Side-chain choices in an antibody against a CapF domain protein

The target was the capsular polysaccharide assembling protein CapF C-terminal domain-containing protein from Planctomycetota.

Target sequence: MKKASEEPRVIRVHDPLQTWRDGRGWGTNPLKMTGDAEFAPGSLHVVSLKPGAVRGNHHHPDSMEWMLVCDGPAELAWMPVGETEIVRELIAADDPALFRIPPATGHAIRNLATHDITVVSFSNAREPAQVRCVPPLIAGQ

Starting antibody Fv, with its heavy chain (HC) and light chain (LC) each numbered sequentially: VH: QVQLQESGPELVKPGASVKISCKASGYTFTSYNMSWVKQSNGKSLEWIGIISPKDGITNYNQKFKGKATLTVDQASSTAYMQLNSLTSEDSAVYYCVRLPNRRNEPFYWGQGTTLTVSS VL: DIVLTQSPSSIYASLGERVTLTCKASQDISTYLNWFQQKPGKSPKTLIYRASNLADGVPSRFSGGGSGQDYSLTISSLEFEDIGIYYCLQDGKLPITFGGGTRLEIK

Modelled complex:
């Protein structure tokens, strides 16, 4: 009835994200923020997005994804499989964000900046299966 | 010092094409995206698009898709904008603009290229 | 697309006067608001970037402020060389958009 950790929704983990920050920049340890001390990622990947670019527009039927947006501004769109309303979340510049994306949850991200942004994702699966969202949650340009 | 030197004024006939250049100096050309801006009647400003000099990947304002083509030449540190199928509505001053990257930095403007499309 | 509305459209002010221009965005742009000056027949000159940062070589009488949707440019003591048109632009969300300008003249 009320187990938020079992809800099939995207959660923005800490808002704002906990970082250590000084004049040299910032850092974070996203693995410590999963809420699961036993969590061991099966895979991790890093991608960049050019200005206006969209990545994602898919879901992972059997795996959890954690997405760290290192820079913004950006837009995350998501929709659980079987639902019809797209939820859109804005990520501000200079405020990195970490999202927990449950299995079977469509998601896409767009770079709204005039410079490249970087996204770091990790998953409990070694090779997450992917299913394309049709129609896409965010139209590509 | 950052400098953006555009090519000189152009007088062209309707239906023609023109290619405007923007030579960059005083910084690492591939580290910053370049943009182009149209200023009509000395007032109205419109963003045309962005090009990444590192790989030539572009993002256009929808209004200028098919009208403008952005390219770069890394070897000469020069950005180009080609305008096609010119009409009198394309008469304007065109600026190249170096955009900030992730840093807190200003926009830098070229001196402008006046394009006159006249029969 | 984010609309930037500048006001007033024209200012007539005396030398030494404090002058304030405003730029209102149709959406929150998170301080990604820039100001530039254009003198007649000249190219744009960036004055302020990221709402409040003074560009190099710009006199300290210029300052910028604001957040969210509401931004301002202030000239603390107007000088003759400040005549021109002042524009805001936002780069917080593509496409990049511009205000319609504020014309500044000396009485």
């Amino acid at each position: 009835m009320k187990k938020a950790s079992e809800e099939p929704r995207v959660i923005r983990v800490h808002d704002p994200l906990q970082t250590w920050r000084d004049g040299r920049g910032w850092g974070t340890n996203p693995l410590k923020m999963t809420g699961d001390a036993e969590f061991a990622p099966g895979s991790l990947h890093v991608v960049s997005l050019k200005p206006g670019a969209v990545r994602g527009n898919h879901h992972h039927p059997d795996s959890m994804e954690w997405m760290l947006v290192c820079d913004g501004p950006a837009e995350l769109a998501w929709m659980p499989v079987g639902e019809t309303e797209i939820v859109r979340e804005l990520i501000a510049a200079d405020d990195p964000a970490l999202f927990r994306i449950p299995p079977a949850t469509g998601h896409a991200i767009r770079n709204l900046a005039t410079h490249d942004i970087t996204v770091v994702s990790f998953s409990n699966a070694r090779e997450p299966a992917q299913v394309r969202c049709v129609p896409p949650l965010i139209a590509g340009q | 010092q950052v400098q953006l030197q555009e090519s000189g004024p152009e007088l062209v006939k309707p239906g023609a094409s023109v290619k405007i250049s923007c030579k960059a100096s005083g910084y690492t050309f591939t580290s910053y995206n370049m943009s182009w801006v149209k200023q009509s009647n000395g007032k109205s400003l419109e963003w045309i698009g962005i090009i990444s000099p590192k790989d030539g990947i572009t993002n256009y304002n929808q209004k200028f898709k098919g009208k403008a083509t952005l390219t770069v030449d890394q070897a000469s540190s020069t950005a180009y904008m080609q305008l096609n199928s010119l009409t009198s509505e394309d008469s304007a001053v065109y600026y190249c603009v170096r955009l900030p990257n992730r840093r807190n930095e200003p926009f830098y403007w070229g001196q402008g290229t006046t394009l006159t499309v006249s029969s | 697309d984010i609309v930037l509305t500048q006001s007033p459209s024209s200012i007539y002010a005396s030398l030494g006067e404090r002058v304030t221009l405003t730029c209102k965005a149709s959406q929150d742009i998170s301080t990604y608001l820039n100001w530039f000056q254009q003198k007649p027949g000249k190219s744009p000159k960036t004055l302020i970037y990221r709402a409040s940062n003074l560009a190099d070589g710009v006199p300290s009488r210029f300052s910028g402020g604001g957040s969210g949707q509401d931004y301002s440019l202030t000239i603390s003591s107007l000088e003759f060389e400040d005549i021109g048109i002042y524009y805001c632009l936002q780069d917080g969300k593509l496409p990049i958009t511009f205000g319609g300008g504020t014309r500044l003249e000396i009485k």

All structures and binding effects described here were computed rather than measured, and however reasonable they seem, they remain predictions.

The first variant, with methionine in place of LC Lys93 in CDR-L3, was predicted to strengthen binding. Lysine had rested against target Leu90 and Leu112; methionine kept both contacts and added target Pro73. An uncharged chain of similar length probably suited this nonpolar patch better. Elsewhere, HC Asn59, HC Tyr60 and LC Leu94 gained contacts with target Gly52, Gln141 and Thr114, respectively. The edit was carried forward.

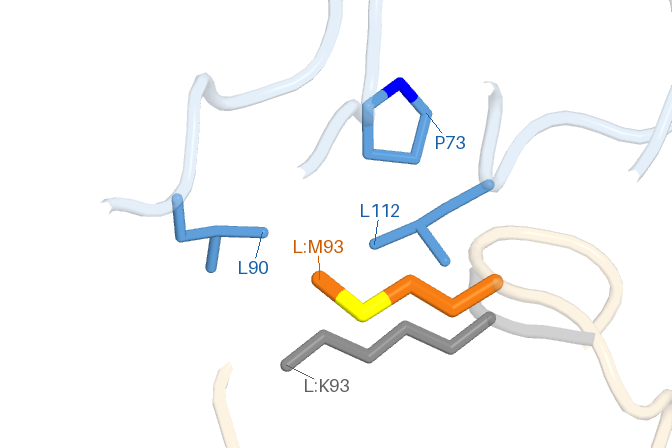
Methionine (orange) in place of LC Lys93 (gray), with target Pro73, Leu90 and Leu112 in blue. Throughout, dashed lines are the polar contacts of just the one model drawn; the description keeps to bonds found in a majority of the models.

Aspartate in place of HC Ser52, in CDR-H2, left predicted binding about the same. Serine's hydrogen bond to target Lys50 became a salt bridge, but the new carboxylate also lay near target Asp116. Attraction and repulsion may have cancelled, and serine stayed.

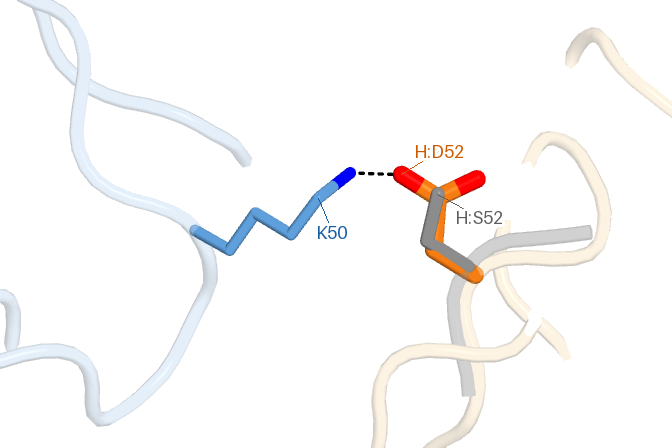
Aspartate in place of HC Ser52, with target Lys50.

With isoleucine in place of LC Gln27, in CDR-L1, the variant ranked about level with the best design so far. Glutamine had only grazed target Leu90, and isoleucine made no lasting contact, so little seemed to be at stake here. The edit was dropped.

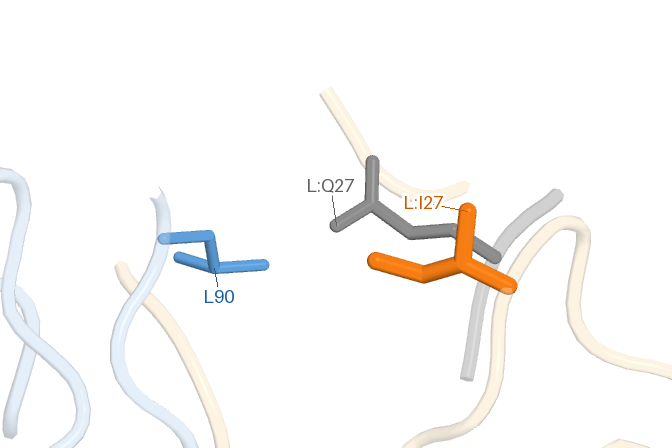
Isoleucine in place of LC Gln27, with target Leu90.

Lysine in place of HC Ser52 was strongly disfavored by the calculation and was discarded. No reliable bound arrangement emerged, so the cause could only be inferred. Where serine had hydrogen-bonded to target Lys50, a long, positive side chain would probably crowd and repel it.

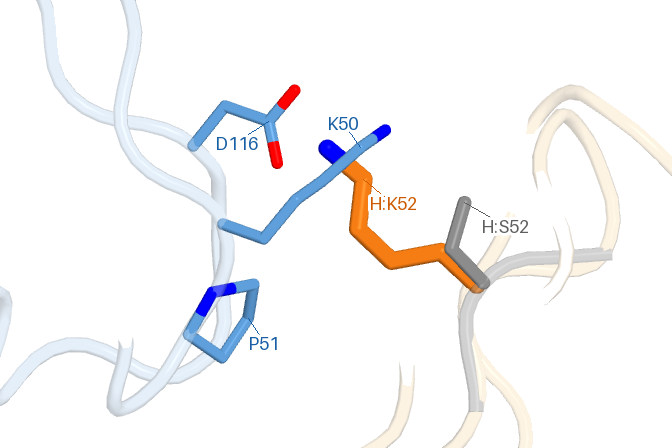
Lysine in place of HC Ser52, overlaid on the earlier design's pose, with target Lys50, Pro51 and Asp116.

Methionine in place of LC Tyr32, in CDR-L1, was expected to leave affinity essentially unchanged. The ring had lain against target Ala93, whereas methionine found no consistent partner, which suggested that this contact contributed little. Tyrosine was retained.

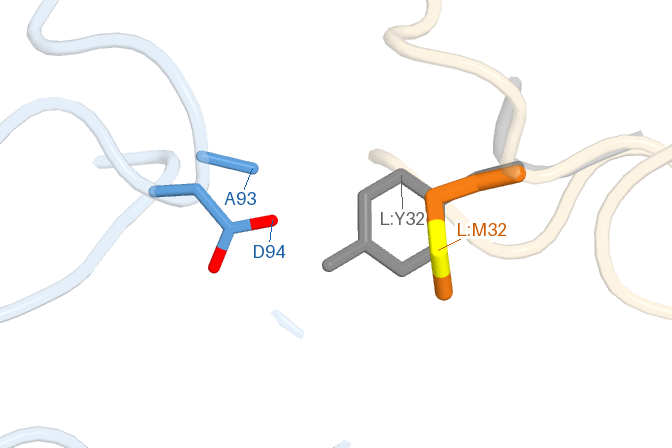
Methionine in place of LC Tyr32, with target Ala93 and Asp94.

Histidine in place of the same LC Tyr32 was neither favored nor disfavored. Its smaller ring merely brushed target Ala93 and Asp94. Loosening the contact again carried no apparent cost, but it offered no gain and was not adopted.

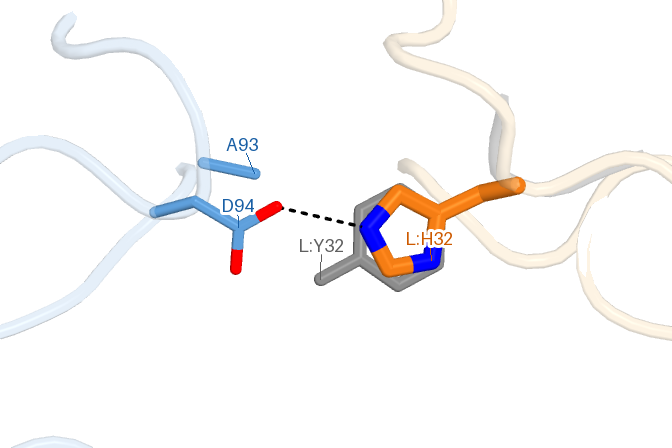
Histidine in place of LC Tyr32, with target Ala93 and Asp94.

Serine in place of HC Asp55, in CDR-H2, was predicted to weaken binding severely. Aspartate had formed a salt bridge with target Lys50, which a short, neutral serine could not supply, and the variant could not be placed on the target with confidence. The charge pair appeared to be an anchor, and aspartate remained.

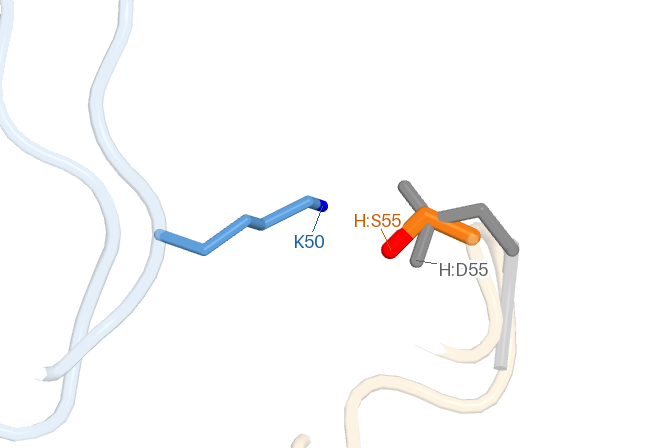
Serine in place of HC Asp55, overlaid on the earlier design's pose, with target Lys50.

Threonine in place of HC Asn59, also in CDR-H2, made little difference to the ranking. Asparagine had touched target Pro51, Gly52 and Gln141. Threonine kept only the proline contact and added a hydrogen bond to its backbone, while the backbone of HC Tyr60 lost its hydrogen bond to target Gln141. This seemingly even trade was not kept.

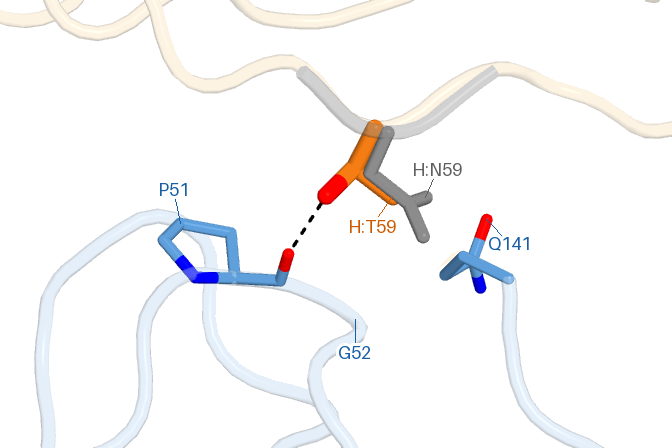
Threonine in place of HC Asn59, with target Pro51, Gly52 and Gln141.

Tryptophan in place of LC Leu94, in CDR-L3, was expected to reduce affinity sharply. Leucine had nestled among target Pro51, Leu112, Ala113 and Thr114, its backbone hydrogen-bonded to that of Leu112. The variant gave no trustworthy model of the complex, perhaps because the bulky indole kept the two backbones apart, and it was set aside.

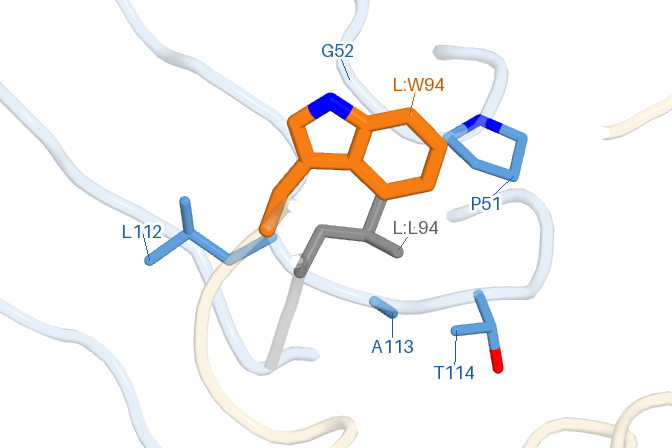
Tryptophan in place of LC Leu94, with target Pro51, Gly52, Leu112, Ala113 and Thr114.

A variant with tryptophan in place of LC Ile96, in the same loop, ranked far lower than the best design so far. Isoleucine had sat against target Thr114, and with tryptophan the binding geometry became uncertain. There was probably too little room for a double ring, and isoleucine stayed.

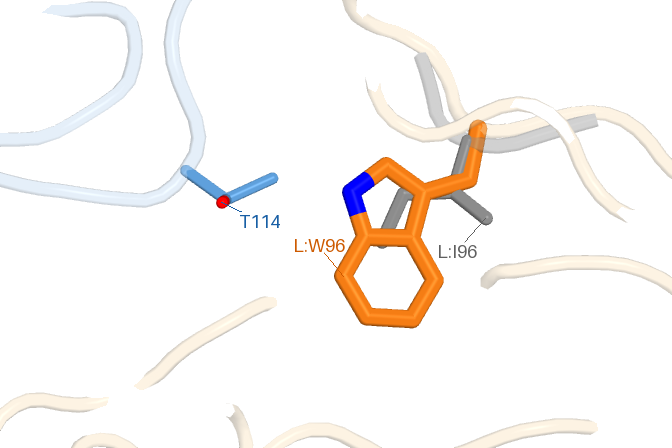
Tryptophan in place of LC Ile96, overlaid on the earlier design's pose, with target Thr114.

Valine in place of LC Gly92, in CDR-L3, was predicted to improve binding. Glycine had made glancing contact with target Pro73 and Leu112, and valine added equally faint contact with target Ala93 and Ala113. These contacts hardly explained the gain, although replacing a flexible glycine may have steadied the loop. Valine joined LC Met93 in the best design so far.

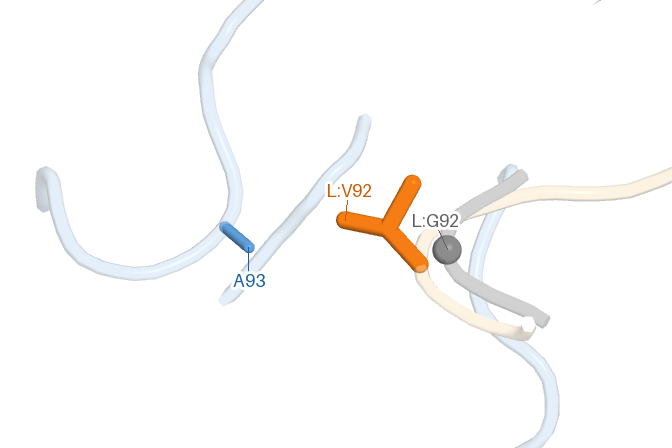
Valine in place of LC Gly92, with target Ala93.

Next door, valine in place of LC Met93 was predicted to impair binding greatly. Methionine had spanned target Pro73, Leu90 and Leu112, while the valine variant had no dependable bound structure. Since lysine had also reached this patch, a long, unbranched chain seemed to matter more than nonpolar character alone. Methionine was kept.

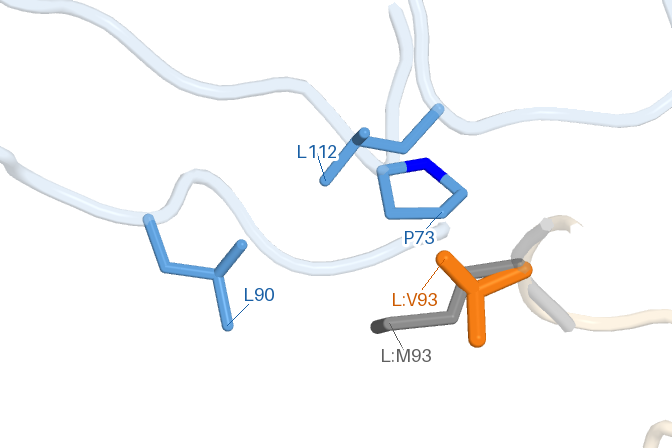
Valine in place of LC Met93, with target Pro73, Leu90 and Leu112.

Glutamate in place of HC Asp55 was roughly neutral in the calculation. The longer acid preserved the salt bridge and lay against target Lys50, although HC Ser52 lost its hydrogen bond to that lysine. Set beside the serine variant at position 55, this suggested that charge mattered more than exact length. The design kept aspartate.

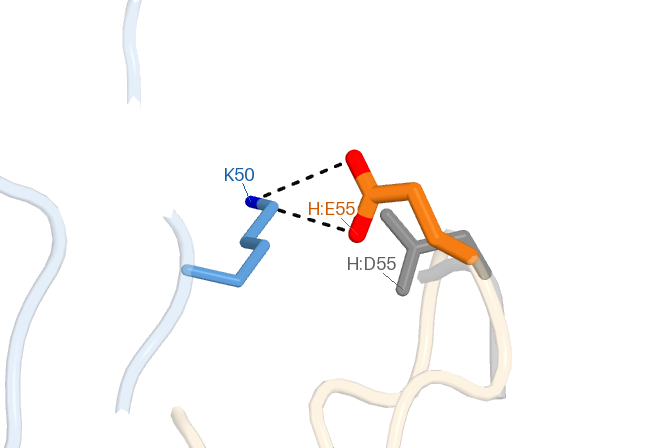
Glutamate in place of HC Asp55, with target Lys50.

Phenylalanine in place of HC Leu99, in CDR-H3, ranked lower and was not carried forward. The ring pressed against target Thr114, which leucine only skimmed in the best design so far. However, HC Ile50 lost its own contact with that threonine, and HC Arg102 lost both its contact with target His115 and its hydrogen bond to the backbone of target Asp116. One closer contact apparently came at the expense of others.

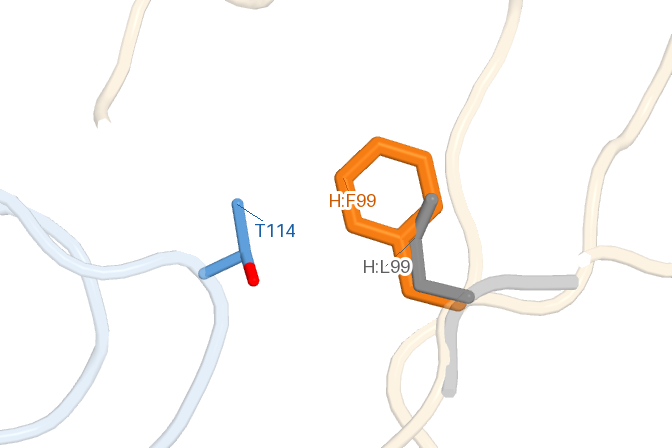
Phenylalanine in place of HC Leu99, with target Thr114.

Isoleucine in place of LC Leu94 was favored by the calculation. It preserved the backbone hydrogen bond to target Leu112 and settled against that residue, giving up leucine's contacts with target Pro51, Ala113 and Thr114. The contacts alone did not account for the gain. Branching nearer the backbone may have supported the hydrogen-bonded conformation without tryptophan's bulk. This variant became the best design so far.

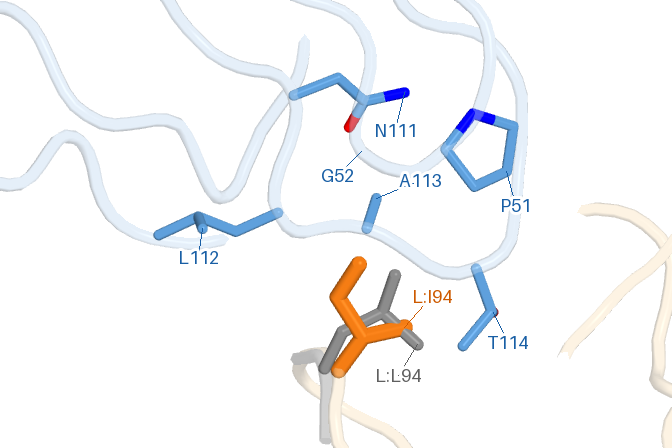
Isoleucine in place of LC Leu94, with target Pro51, Gly52 and Asn111 through Thr114.

Phenylalanine in place of HC Ile50, in CDR-H2, was expected to reduce affinity substantially. Of isoleucine's contacts with target Pro51 and Thr114, only the first survived. HC Asn33 also lost its hydrogen bond to the target Thr114 backbone, HC Asn59 its contact with target Pro51, and HC Arg102 its salt bridge to target Asp71. The ring seemed to shift the interface, and new interactions, including a salt bridge from HC Arg103 to target Asp94, did not compensate. The edit was rejected.

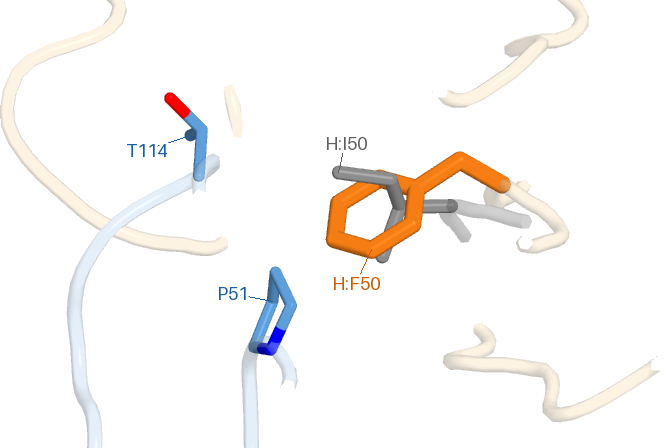
Phenylalanine in place of HC Ile50, with target Pro51 and Thr114.

Serine in place of LC Thr31, in CDR-L1, had no appreciable effect on predicted binding. Neither residue engaged the target consistently, and threonine was left in place.

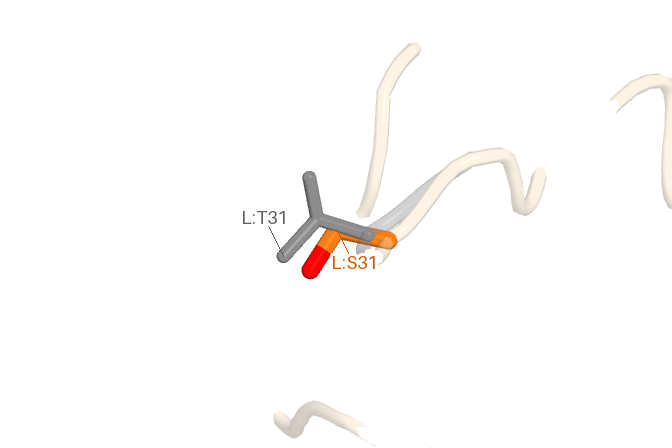
Serine in place of LC Thr31, with no target residue near enough to be drawn.

The best design overall combined LC Val92, Met93 and Ile94, all in CDR-L3. It ranked far higher than the starting antibody, and its interface was predicted with moderate confidence.

Final sequence: VH: QVQLQESGPELVKPGASVKISCKASGYTFTSYNMSWVKQSNGKSLEWIGIISPKDGITNYNQKFKGKATLTVDQASSTAYMQLNSLTSEDSAVYYCVRLPNRRNEPFYWGQGTTLTVSS VL: DIVLTQSPSSIYASLGERVTLTCKASQDISTYLNWFQQKPGKSPKTLIYRASNLADGVPSRFSGGGSGQDYSLTISSLEFEDIGIYYCLQDVMIPITFGGGTRLEIK

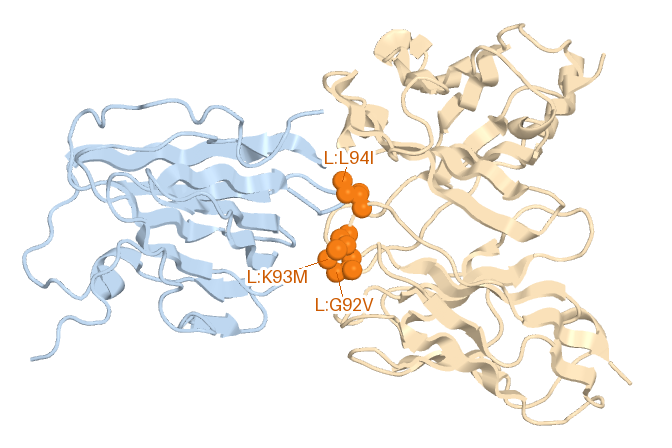
The final complex, with the target pale blue, the binder pale orange and the side chains that differ from the start as orange spheres.

Against this target, the predictions favored a nonpolar CDR-L3 of particular shape: valine over glycine at LC 92, a long, unbranched methionine at LC 93 against target Pro73 and Leu112, and isoleucine at LC 94, hydrogen-bonded backbone to backbone with target Leu112. They also favored an acid at HC 55 and a small residue at HC 52, both facing target Lys50. Salt bridges from HC Arg102 to target Asp71 and from LC Arg50 to target Asp94, and a hydrogen bond from HC Asn33 to the target Thr114 backbone, featured in the modelled interface but were never tested directly. The CDR-L1 edits mattered little.

Around target Thr114, the calculation preferred medium-sized aliphatic side chains at HC 50, HC 99, LC 94 and LC 96. The changes it disfavored were aromatic rings at those positions, lysine at HC 52, loss of the negative charge at HC 55, and a short, branched side chain at LC 93.